User: The target is a Toprim domain-containing protein from Brevibacillus: MKLLAFLREETEEETQDYLRWKYGEGTVDPEALTLDLSGSLRMSQARTQTLDSDFHKQYTDRDHPYLSSRGITEEVQRLFQTGYDQKTNAITIPWFNTDGTLGNVKYRRVDEKTFWYAKGGRPIREMVYGLDIVYRQRITGAVLVESEIDATYLWSAGVPAVALGGSVFSEEKAEALRKSPIEIIGVMADHDKAGQKMKRAVVGGLSGYMTVNVVGYPIRYKDPNEIKNMRELNHVLKNVFTDKKSFIKINFCKGNNYFLRNMIS

My starting design is an 81-residue minibinder: SFSSERQRFKSEELFYDYKAKNIKLLKQLNYALMALREAFARSGDDSEASRRRFNRLRDRLFRQFDELSEQLNRVFERANQ

How does it sit?

Advisor: It lays two helices against the target. On helix 1, E12 forms a salt bridge with target R138, Y16 and A20 rest against target R178 to P181, and Y31 hydrogen-bonds to target E10. Helix 2 follows the target from P30 to M43, pairing R53 and R56 with target E31 and setting nonpolar side chains against target L35, L41 and M43. All structures and outcomes here are computed predictions, untested by experiment.

User: What does E5->Q do?

Advisor: Binder E5, on helix 1, has no steady target contact. The modelled interaction is about the same, so the starting design remains the reference, the best so far. Glutamine finds no steady partner either, suggesting this charge matters little.

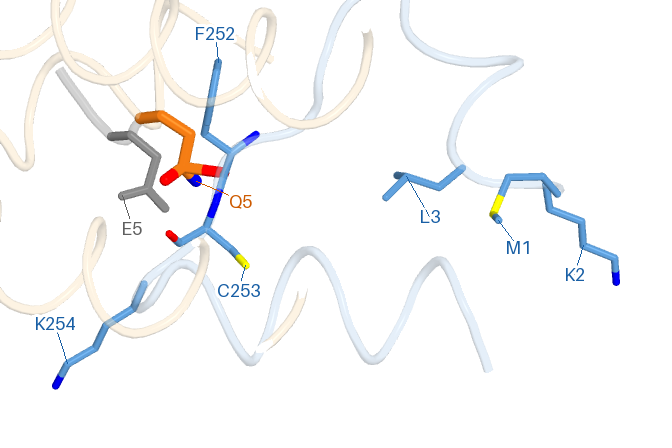
E5->Q, with the old side chain gray, the new one orange, and target residues including M1, L3 and F252 blue. Each close-up shows one of several predicted models, with close polar atoms joined by dashes; the description keeps to bonds found in a majority of the models.

User: And E13->R?

Advisor: E13, on helix 1, only grazes target T98 and Y135. The mutation is expected to help, and this variant becomes the reference. Arginine lies against both residues and hydrogen-bonds to target T98, including its backbone. Its reach and hydrogen-bond donors probably supply what glutamate cannot.

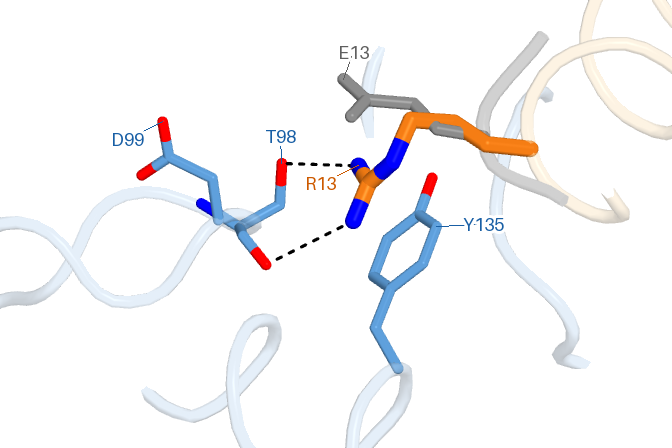
E13->R beside target T98, D99 and Y135.

User: What about K19->R?

Advisor: K19, on helix 1, lacks a steady partner. Predicted binding is essentially unchanged, so the reference stays. Arginine hydrogen-bonds to the backbone of target S180 and forms a salt bridge with target E183. Binder K24 meanwhile loses a salt bridge to target E175, which may offset the gain.

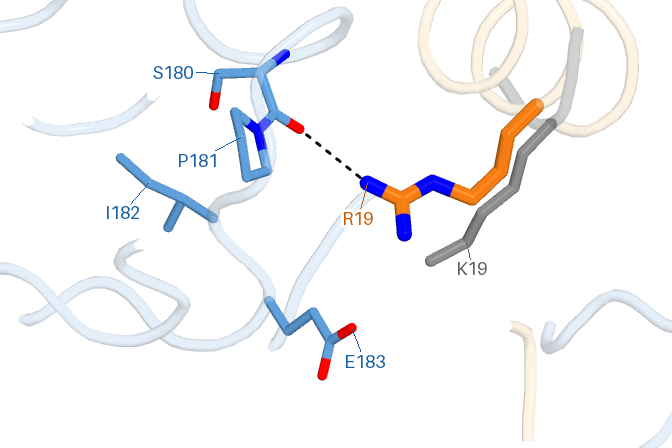
K19->R beside target S180 to E183.

User: How does Y16->F + A20->W + Q71->W fare?

Advisor: On helix 1, Y16 touches target S180 and P181, and A20 touches target R178 and K179. Q71, on helix 2, meets target L41. The modelled interaction gets far weaker, and the variant is dropped. The binder can no longer be placed reliably. Tryptophan may be too bulky for alanine's space, but no mutation is isolated.

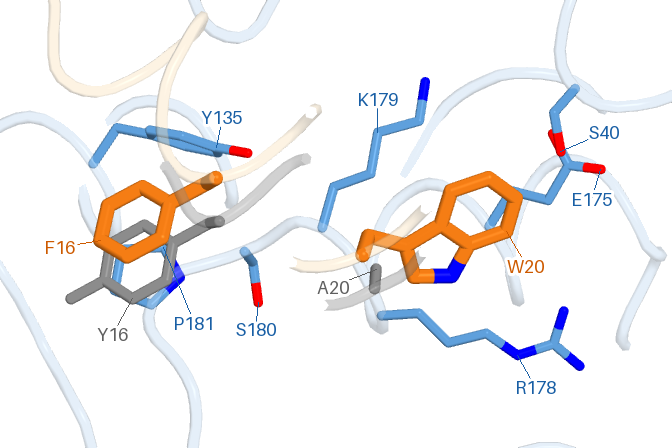
A20->W and Y16->F near target Y135 and R178 to P181.

User: And R13->M + Y31->G + L61->W?

Advisor: Binder R13 hydrogen-bonds to target T98, while Y31 bonds to target E10 and leans on the target helix at T15, Y18 and L19. Binder L61, on helix 2, covers target L33 to L35. This is expected to hurt badly, so the reference holds. No dependable placement emerges. Lost hydrogen bonds, a helix loosened by glycine and crowding by tryptophan could each contribute.

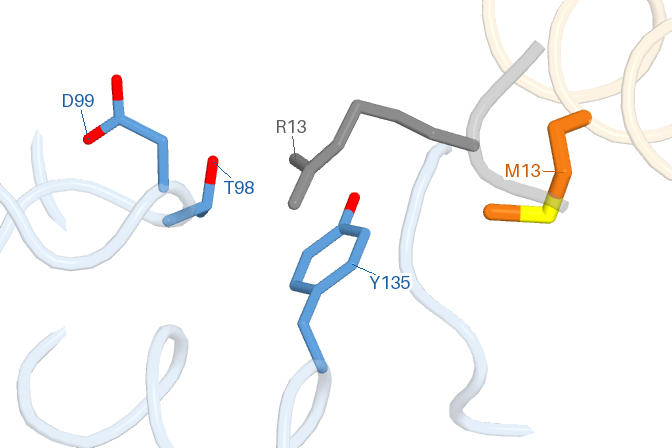
R13->M near target T98, D99 and Y135, with the variant laid onto the earlier design's pose.

User: What happens with F65->L?

Advisor: F65, on helix 2, touches target F252. The prediction hardly moves, and phenylalanine stays. Leucine only brushes target L35, so the ring's contact appears dispensable.

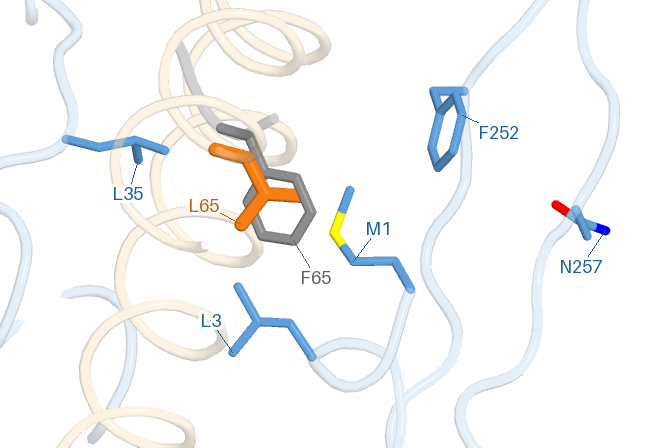
F65->L near target L35, F252 and N257.

User: What about R13->G?

Advisor: Binder R13 bonds to target T98 and rests against target Y135. The modelled interaction gets weaker, so arginine is kept. Glycine retains just a faint contact with target Y135. Losing the side chain's hydrogen bonds is a likely cause, and glycine may also make helix 1 less stable.

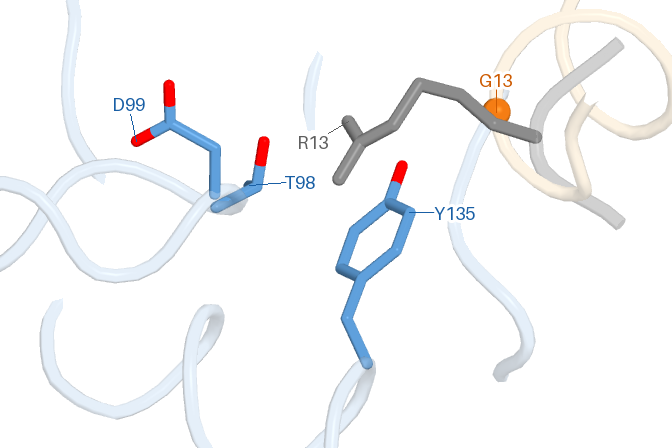
R13->G beside target T98, D99 and Y135.

User: And Q28->N?

Advisor: Q28, on helix 1, hydrogen-bonds to the backbone of target D36. This mutation is expected to hurt and is left out. Asparagine merely skims target Y18, K22 and L35 to L37. It carries the same amide on a chain one carbon shorter, probably too short to keep that bond.

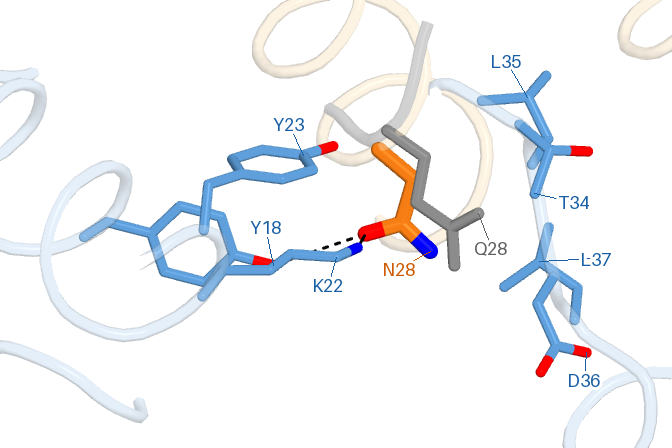
Q28->N among target Y18, K22 and L35 to L37.

User: What does Y16->H + Q28->N + A39->R do?

Advisor: All lie on helix 1, where Y16 meets target S180 and P181, Q28 bonds to target D36, and A39 touches target P30. Predicted binding weakens, leaving the reference in place. Histidine keeps only target P181, asparagine hydrogen-bonds to target Y18 instead, and arginine still touches target P30. Q28->N is unfavorable alone and may explain the decline, though the others could contribute.

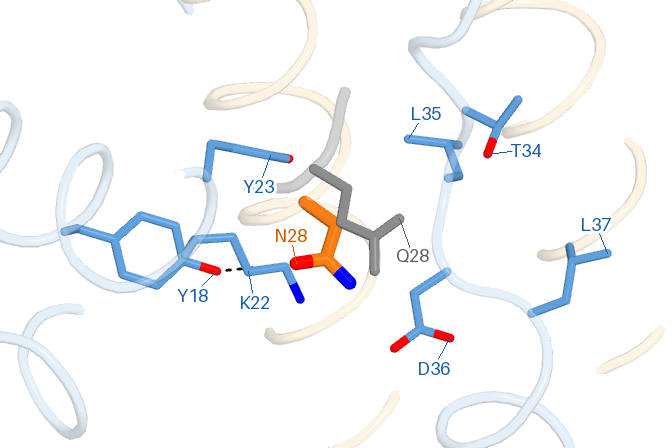
Q28->N in the combined variant, near target Y18 and D36.

User: How about R37->Y?

Advisor: R37, on helix 1, makes no lasting target contact. The outcome is about level, so the reference is unchanged. Tyrosine makes none either, which suggests the position contributes little to the interface.

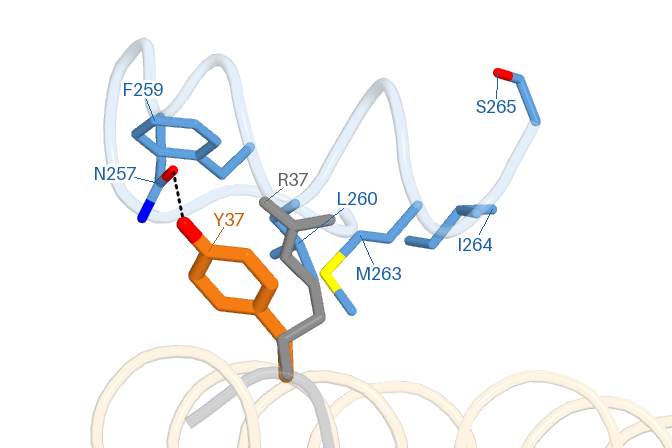
R37->Y with target N257, F259 and L260.

User: And F9->Y + K19->R + L25->F?

Advisor: On helix 1, F9 touches target M1, K19 has no steady partner, and L25 meets target L35 and L37. The modelled interaction gets stronger, and all three mutations enter the reference.

The binder shifts. Its Y9 lies against target T98, D99 and Y135, hydrogen-bonding to T98 and the D99 backbone. Binder R19 engages target S180 and E183, and F25 covers target L37, S40 and L41. Binder R13 leaves target T98 for target S44 and A46. Since K19->R alone changes little, the added hydroxyl at position 9 and larger nonpolar surface at 25 are plausible contributors, but their shares cannot be separated.

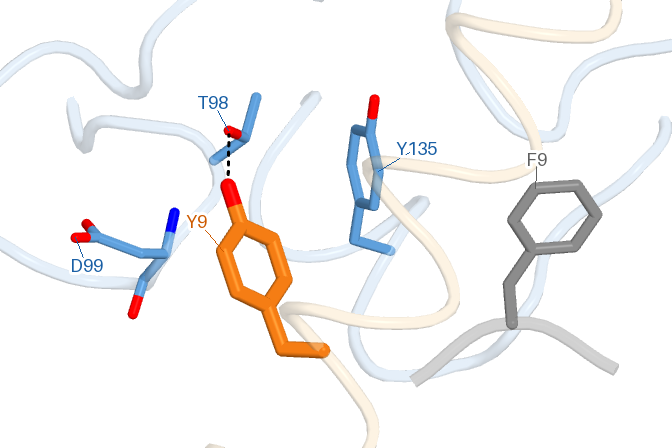
F9->Y beside target T98, D99 and Y135, with the old binder laid onto the new pose.

User: What about F25->R + R37->Q + E70->D?

Advisor: Binder F25 covers target L37, S40 and L41, while R37 and helix 2's E70 lack steady partners. This variant is expected to hurt greatly and is set aside. The pose shifts, with arginine only skimming the loop around target L37, glutamine grazing target L260, and aspartate unengaged. Binder R13 also loses target S44 and A46. Putting a charge against leucines is the likeliest problem, although that mutation is not isolated.

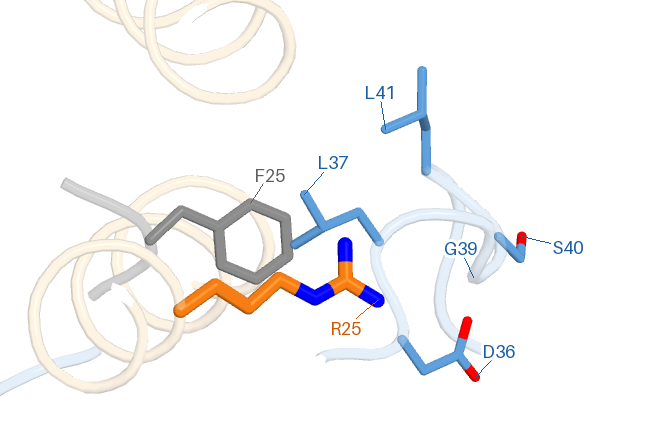
F25->R beside target L37, S40 and L41.

User: What does V75->A do?

Advisor: V75, on helix 2, nestles against target L41, R42 and M43. The modelled interaction gets weaker, so valine stays. Alanine scarcely reaches target L41 and M43, and binder Y9 and R13 lose hydrogen bonds to target T98 and S44, respectively. Valine's branched bulk probably helps seat this target loop.

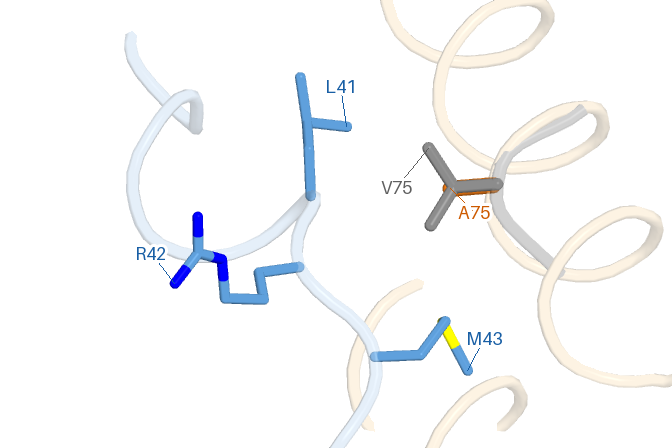
V75->A beside target L41, R42 and M43.

User: And E12->D + L26->S + N73->D?

Advisor: On helix 1, E12 pairs with target R138, and L26 touches target I250 and F259. N73, on helix 2, has no steady contact. The combination is expected to help and becomes the reference. Binder D12 keeps the salt bridge, S26 lightly brushes target L7 and N257, and binder D73 remains unengaged. These contacts do not explain the gain.

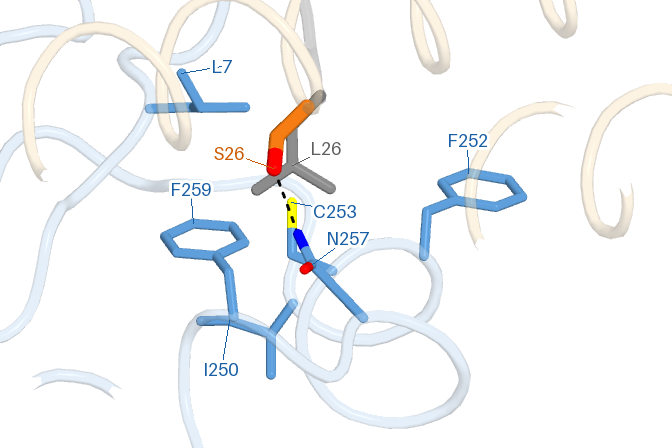
L26->S near target L7, I250, N257 and F259.

User: Which design is best overall, and what does this target want?

Advisor: The best carries F9->Y + E12->D + E13->R + K19->R + L25->F + L26->S + N73->D. Its modelled interaction is far stronger than the starting design's, and its interface is predicted with confidence.

Its sequence is: SFSSERQRYKSDRLFYDYRAKNIKFSKQLNYALMALREAFARSGDDSEASRRRFNRLRDRLFRQFDELSEQLDRVFERANQ

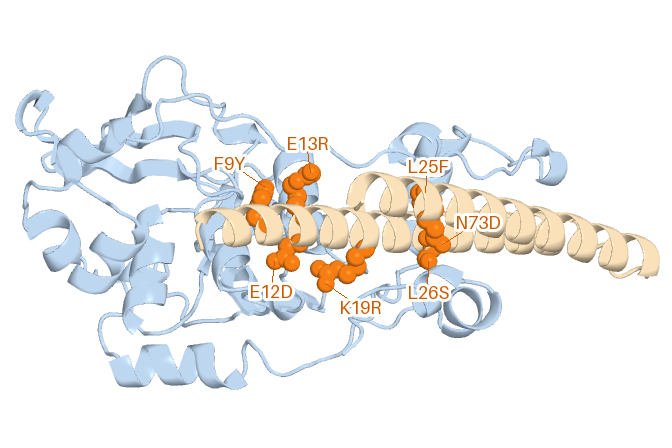
The final complex, with the target pale blue, the binder pale orange, and side chains that differ from the start as orange spheres.

The predictions favor hydrogen-bonding side chains early in helix 1: tyrosine at 9 for target T98, and a long donor such as arginine at 13, which ends up at the backbone of target S44. An acid at 12 pairs with target R138. Further along, they favor glutamine over asparagine at 28, and the best design keeps Y16, a small A20 and Y31, whose importance is suggested only by combined mutations.

The target stretch from L35 to M43 appears to want nonpolar cover, supplied by binder F25, L61, L68 and V75, while binder R53 and R56 complement target E31. The predictions argue against shrinking binder positions 13, 28 or 75 and, less certainly, against a charge at 25, glycine at 31, or tryptophan at 20, 61 or 71.